User: My target is a metallopeptidase family protein from Microbacteriaceae: MNTRRDLFEATVRASADYLVDLWPHELASLTIDVLPMPDQPEQVEGVARWRVVPSRMRVVLFRIPIERMSRLHRDDDWHRRLMVESCVFRAVGELIGKDPWELAPDRFRHG

My starting design is an antibody Fv: VH: EVQLVESGGGLIQPGGSLRLSCVVSGFLVSLQGMSWIRQAPGKGLEWVSVIVLSGKTNYADSVKGRFTISRDSSQNTLYLQMNSLRAEDTAVYYCARGQNEFDAWGQGTLVTVSS VL: DIQMTQSPSPLSASVGDRVTITCQASQDISNKLNWYQQKPGKAPKLLIHDATSLQAGVPSRFSGSGSGTDFTFTISSLQPEDIATYYCQQSKTLPLTFGGGTKVEIK

Here is the predicted structure of the unmutated complex.
Amino acid sequence: MNTRRDLFEATVRASADYLVDLWPHELASLTIDVLPMPDQPEQVEGVARWRVVPSRMRVVLFRIPIERMSRLHRDDDWHRRLMVESCVFRAVGELIGKDPWELAPDRFRHG
Amino acid sequence: EVQLVESGGGLIQPGGSLRLSCVVSGFLVSLQGMSWIRQAPGKGLEWVSVIVLSGKTNYADSVKGRFTISRDSSQNTLYLQMNSLRAEDTAVYYCARGQNEFDAWGQGTLVTVSS
Amino acid sequence: DIQMTQSPSPLSASVGDRVTITCQASQDISNKLNWYQQKPGKAPKLLIHDATSLQAGVPSRFSGSGSGTDFTFTISSLQPEDIATYYCQQSKTLPLTFGGGTKVEIK
């Protein structure tokens, strides 16, 4: 059992469930792929953390780049979860054209 | 590598029940649309049921009320509970990834409903 | 329910022939049509989605065209390994429905 991979995947699923509950019509066809790395870099300035495919209502998350970002800050379960959740929210927001605070207003308030 | 492996088919009498399983590797079953598609011997393909990421389900009219699609995220497994089986349910049952187009399929498991 | 009618069935052709299979929907499905290949004893394989888009790894001799109600699947030069049954399937409306299949055989 890979504890970091299991935490990553559980966080993705929980984040997706939260968003689909808030936006059931907009996200009715949402699918999420989790891959270790992109096949080729699409960004000039680094390795992409996600890619969206709007025509298929699909988000592709790149696990290793996302996990590297959490290790550079604070590497505990809470901060790893927050980083993964943030990436899911930003990717889904990009997919449907909503800012993260518009997409998940209660998560971007104190408390 | 994407793999889907069905099991649980067999010979059953009309009115009986079976549960099919589809163990998935290479992707997360709960983050995709997943479907069951069947093929009666020597016949064409018939879509049976889908479960989408949200957990919402849909069924062909011929199985509605008798079949239940479900999944277990922790075991990465898709299920089809089949109750009140009829002779016309005899088919190879395929597990497939997708909700609109089916881009990965299992090998199928045969269900035979006969007295 | 949207009914899908395929023709011809069956179809016999020689190696190297251009093979054409048609699929007609009972109502407008835009471009929401997929094509599958099924070899005997095997699961179907998706070849084309959204009428014209080839799946990765599918040989370029396979193509699809059409929109609305009339769709065409073409094998530009039939090969021995293309012996299979081909199915169309609409993805516009639930329940998803398949055509009856076209069995392609070598003369």

How does it sit?

Reply: Structures and outcomes here come from computation, not experiment. Numbering runs sequentially along each chain; binder residues carry VH or VL, and unprefixed residues are the target's.

In CDR-H1, VH L31 pairs backbone to backbone with strand residue I32 and packs against it and helical R13. VH L28 rests on E9, and VH Q32 hydrogen-bonds to D33 and the I32 backbone. VH L53 in CDR-H2 lies along L30, T31 and I32, while VH E101 and VL D50 form salt bridges with loop residue R56.

User: Is VH L53F/E101R favourable or unfavourable for binding?

Reply: Strongly unfavourable, by prediction. The mutant has no reliable pose, so its contacts are unknown. Arginine in CDR-H3 may repel R56, which the glutamate attracts, and phenylalanine may fit the strand less well than leucine.

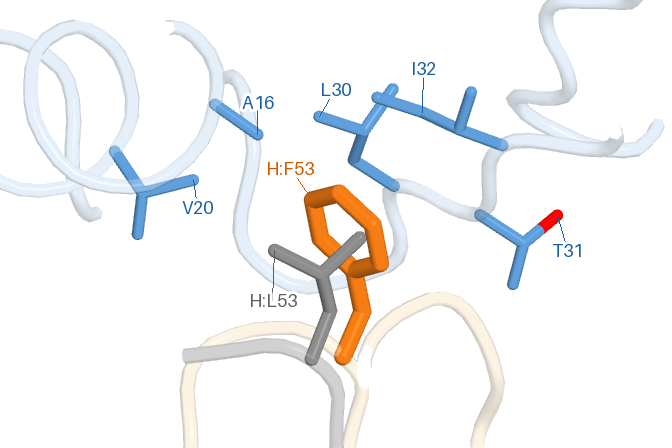
VH L53F overlaid on the earlier pose near L30, T31 and I32, with the old side chain gray, the new orange and target residues blue. The close-ups each come from a single predicted structure, whose polar contacts are dashed; only those that persist from model to model count as bonds in the text.

User: Is VH L28F/S30V an upgrade over the working design?

Reply: No, it's a large predicted downgrade, with no dependable placement. In the working design, VH L28 meets E9 and VH S30 grazes R13. Added bulk may crowd CDR-H1 against that helix.

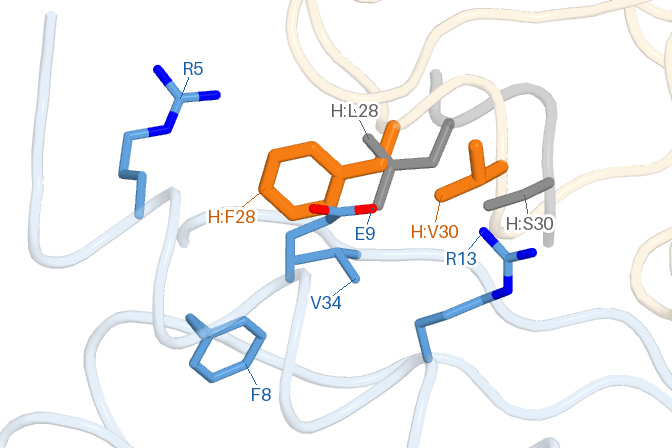
VH L28F/S30V with E9, R13 and V34.

User: With VH Q32W/S54V, is binding tightened or loosened?

Reply: Much loosened, by the look of the prediction, and the pose is uncertain. Tryptophan probably cannot reproduce the hydrogen bonds from VH Q32 to the strand. VH S54 only brushes V20, but its substitution could also contribute.

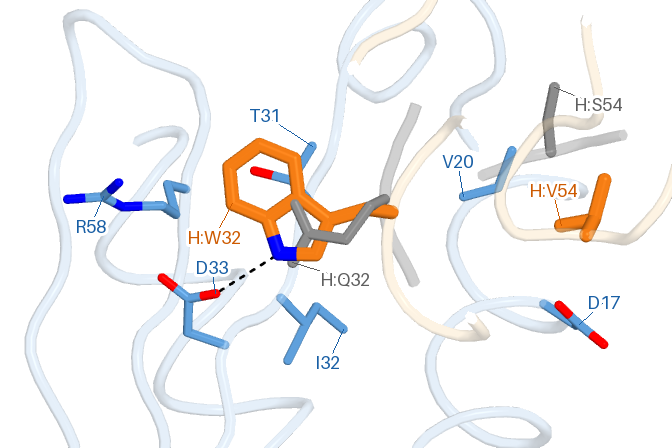
VH Q32W/S54V with V20, I32 and D33.

User: Is VH L53P/S54E worth synthesizing for tighter binding?

Reply: No, it is predicted to bind far worse, and no convincing complex emerges. Proline may bend CDR-H2 and sacrifice the leucine's strand packing, while glutamate would bring a charge near nonpolar V20.

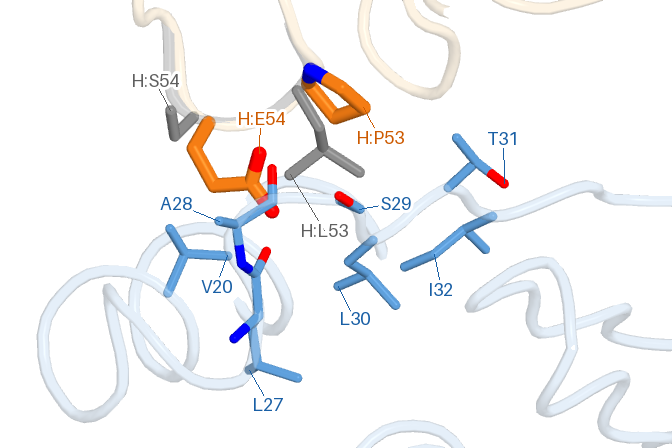
VH L53P/S54E overlaid on the earlier pose near V20, L30, T31 and I32.

User: With VH T57I/VL H49Y, does the binder become less sticky?

Reply: No, it is predicted to become stickier, and this mutant becomes the working design. The contacts don't explain why. VH position 57 in CDR-H2 has no lasting target contact either way, and framework VL position 49 only skims R56 as histidine or tyrosine.

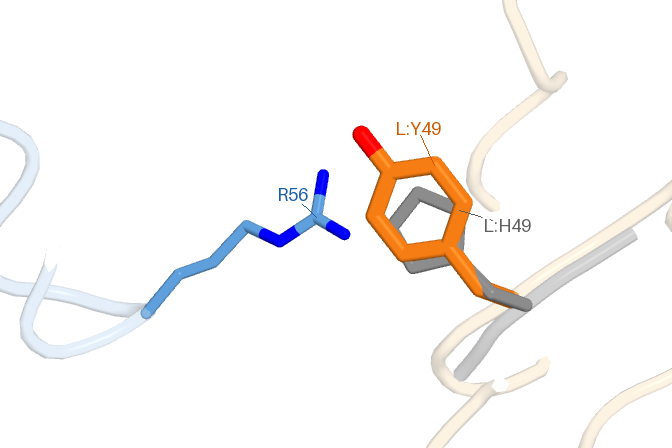
VL H49Y with R56.

User: State whether VH L31A/D103G is favourable or unfavourable.

Reply: Very unfavourable in the model, with no trustworthy pose. Alanine probably cannot fill the space VH L31 occupies among V12, R13 and I32. Glycine also removes a CDR-H3 acid at the fringe of R56 and R58.

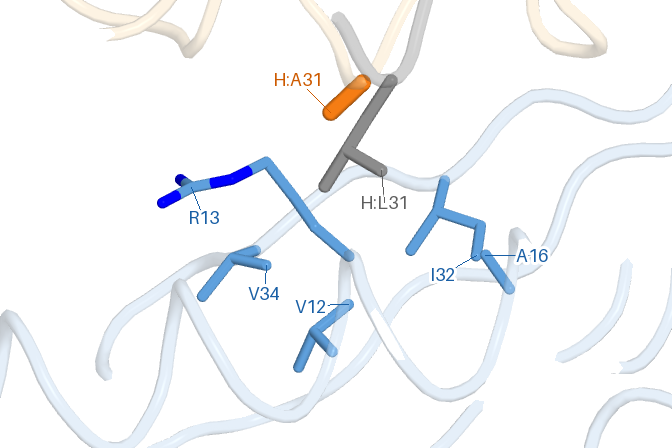
VH L31A overlaid on the earlier pose near V12, R13 and I32.

User: Is VH L53Y/VL Y49H an upgrade?

Reply: No, it's a steep computed downgrade, and the placement is unresolved. Tyrosine may be too bulky where VH L53 meets the strand. The VL reversion near R56 restores a histidine that the starting design accommodates, so VH L53Y seems the likelier cause.

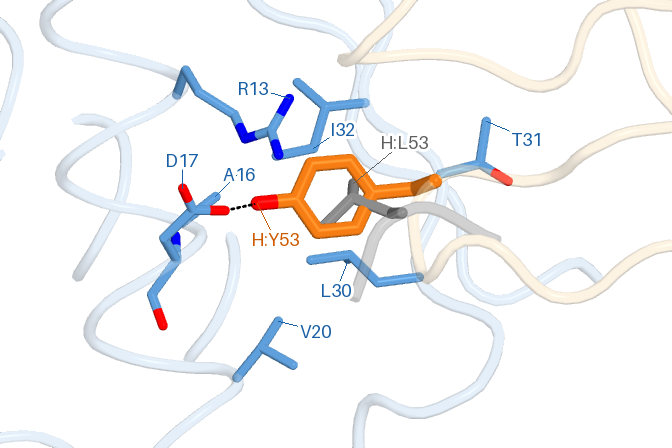
VH L53Y with R13, L30, T31 and I32.

User: Does VH Q99Y/E101Q tighten or loosen binding?

Reply: It is predicted to loosen it greatly, leaving no clear binding mode. In CDR-H3, VH Q99 hydrogen-bonds to the S29 backbone and VH E101 pairs with R56. Tyrosine may disrupt the first contact, and neutral glutamine cannot form a salt bridge.

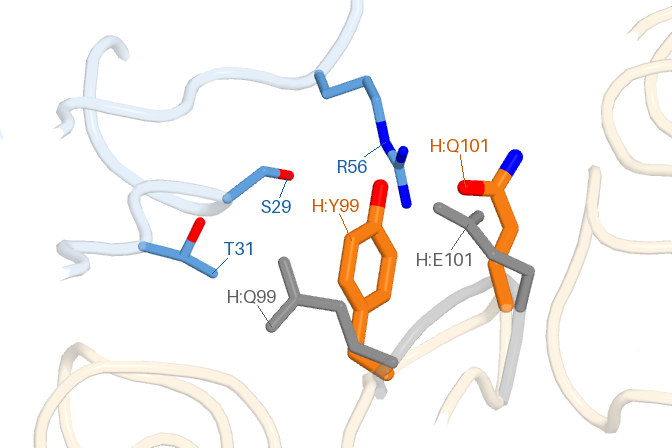
VH Q99Y/E101Q overlaid on the earlier pose near S29, T31 and R56.

User: Is VH L31F/L53F/S54G with VL Y49H worth making?

Reply: No, it is expected to bind far worse. VH F31 keeps the backbone pairing and adds E9 and V34. VH F53 leaves T31 and reaches R13, A16 and V20, while VL H49 hydrogen-bonds to R56. However, VH G54 gives up the serine's packing against V20, and VH Q99 loses its bond to S29. These contacts don't readily explain so large a drop, though the rings may strain the fit.

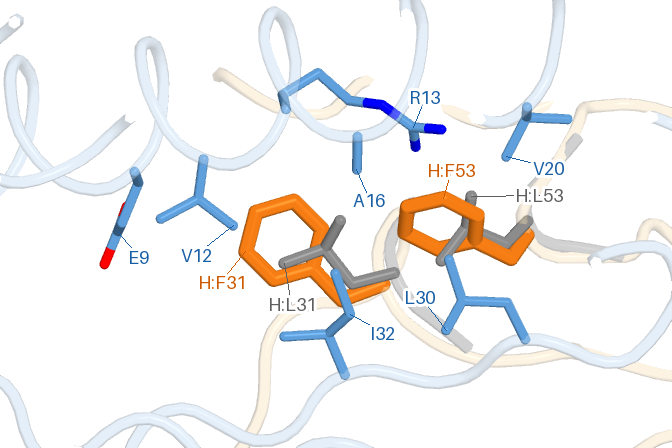
VH L31F/L53F with V12, R13, A16, V20 and I32.

User: Does VH L31S/L53P make the binder less sticky?

Reply: Yes, far less sticky by prediction, with no credible pose. Together these leucines cover V12, R13 and the stretch from L30 to I32. Small, polar serine and rigid proline probably dismantle that packing.

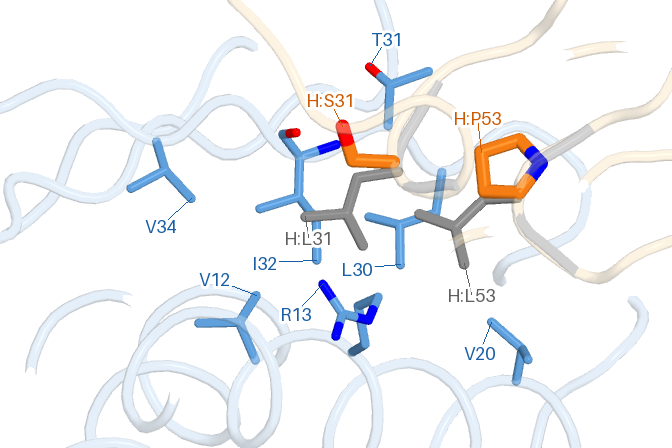
VH L31S/L53P overlaid on the earlier pose near V12, R13, L30 and I32.

User: Is VH D103E/VL Q55E favourable or unfavourable?

Reply: Favourable, as modelled, and both substitutions carry forward. Where VH D103 hardly reaches R56 and R58, VH E103 forms salt bridges with both. VL position 55 in CDR-L2, previously without a stable contact, now pairs with R56. Acids plausibly suit this basic patch, though neither substitution is tested alone.

Elsewhere, VH L53 gains R13, VH R97 pairs with D33 but nears like-charged R58, and VH Q99 loses its S29 hydrogen bond.

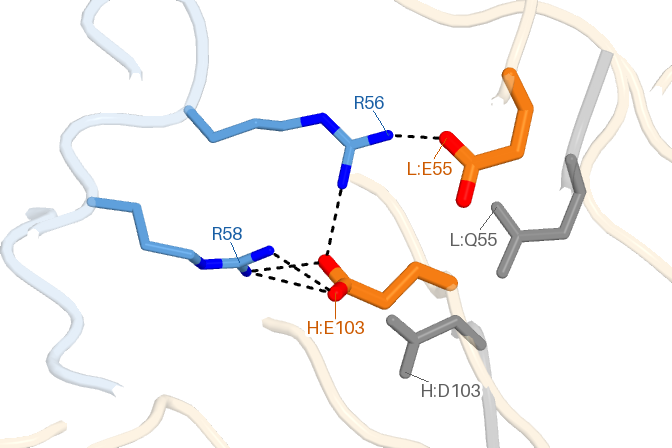
VH D103E/VL Q55E with R56 and R58.

User: Is VH F27L/Q32T/V52F with VL Y49H an upgrade?

Reply: Yes, it's a predicted upgrade and the new working design. VH T32 trades the glutamine's hydrogen bonds for packing against T31. VH L27 drops a faint contact with D33, and VH F52 gains one with A28. VL H49 hydrogen-bonds to R56 where tyrosine packs.

VH Q99 regains its S29 bond in place of packing, and VH E103 takes over from VH E101 in lying against R56. The gain may reflect this overall resettling; no single substitution can be credited.

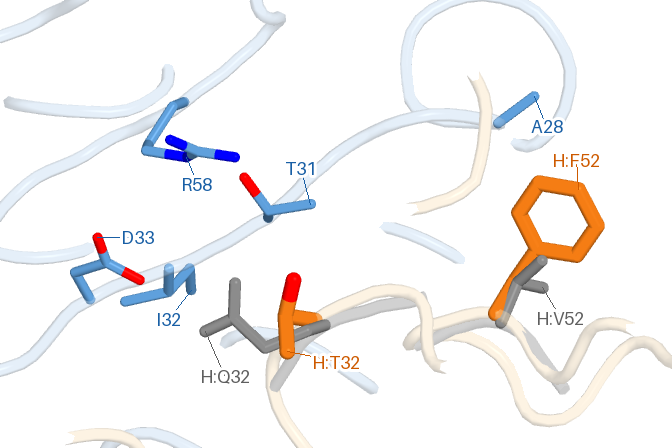
VH Q32T/V52F with A28, T31, I32 and D33.

User: With VH L28I/E103D, is binding tightened or loosened?

Reply: Seemingly neither, by prediction, so the working design stays. VH I28 still meets E9 and V34, and VH D103 keeps both arginine salt bridges, amid small packing shifts elsewhere. In this setting, charge at VH position 103 appears to matter more than length.

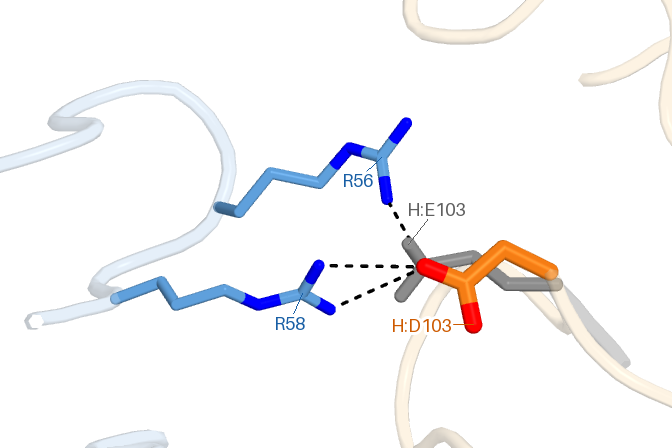
VH E103D with R56 and R58.

User: Is VH L31M/T32Y worth synthesizing?

Reply: No, its computed binding is far worse, without a settled pose. Tyrosine may overcrowd the spot where VH T32 meets T31, and flexible methionine may fit V12, R13 and I32 less snugly than leucine.

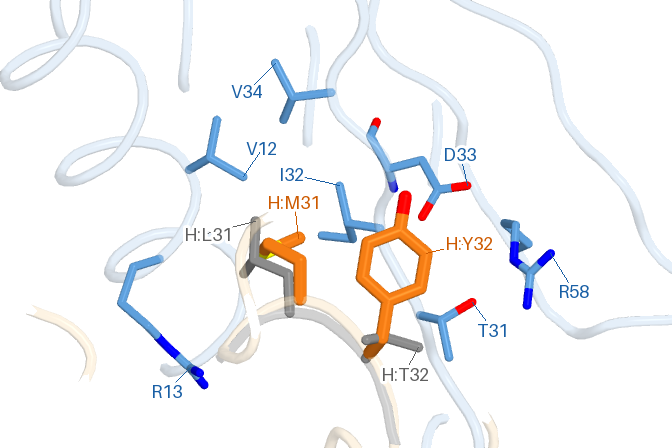
VH L31M/T32Y overlaid on the earlier pose near V12, R13, T31 and I32.

User: With VH T32L/F52V, does the binder become less sticky?

Reply: No, it is predicted to be about equally sticky, and the working design is kept. VH L32 swaps packing against T31 for light contact from T31 to D33, VH V52 grazes A28 as phenylalanine does, and VH L27 now meets D33. Neither replaced side chain seems essential.

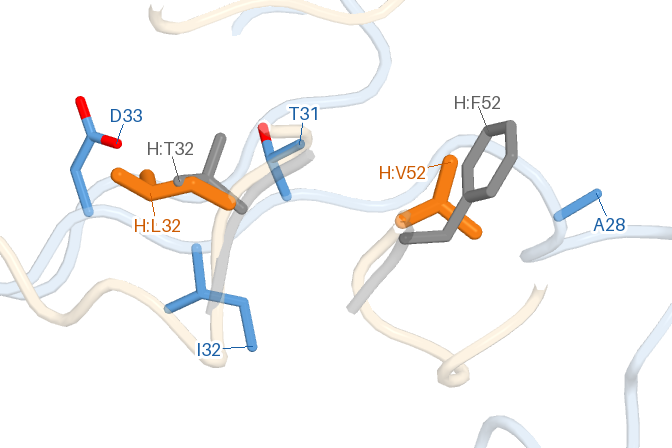
VH T32L/F52V with A28, T31, I32 and D33.

User: Which design is best overall, and what does this target want?

Reply: The best carries VH F27L/Q32T/V52F/T57I/D103E and VL Q55E. It is predicted to bind far better than the start, with a confidently modelled interface: VH: EVQLVESGGGLIQPGGSLRLSCVVSGLLVSLTGMSWIRQAPGKGLEWVSVIFLSGKINYADSVKGRFTISRDSSQNTLYLQMNSLRAEDTAVYYCARGQNEFEAWGQGTLVTVSS VL: DIQMTQSPSPLSASVGDRVTITCQASQDISNKLNWYQQKPGKAPKLLIHDATSLEAGVPSRFSGSGSGTDFTFTISSLQPEDIATYYCQQSKTLPLTFGGGTKVEIK

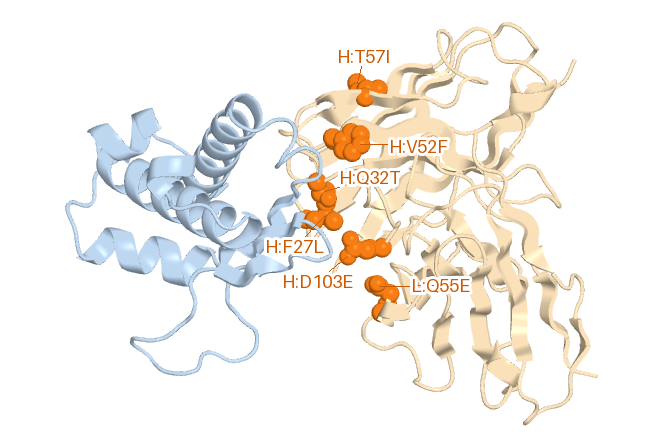
The final complex, with the target pale blue, the binder pale orange and side chains that differ from the start as orange spheres.

The predictions favour aliphatic packing across the target's helix and strand: leucine at VH 31, backbone-paired with I32, leucine at VH 53, and leucine or isoleucine at VH 28. VH 32 accepts a moderately sized residue such as threonine or leucine.

They also favour acids around R56 and R58: glutamate at VH 101 and VL 55, and either acid at VH 103. Supporting contacts join VH R97 to D33, VH Q99 to S29 and VL H49 to R56.

They argue against aromatics at VH 28, 31, 32 or 53, small residues at VH 31, proline at VH 53 and losing the negative charge at VH 101. Each warning is an inference from mutants with several substitutions.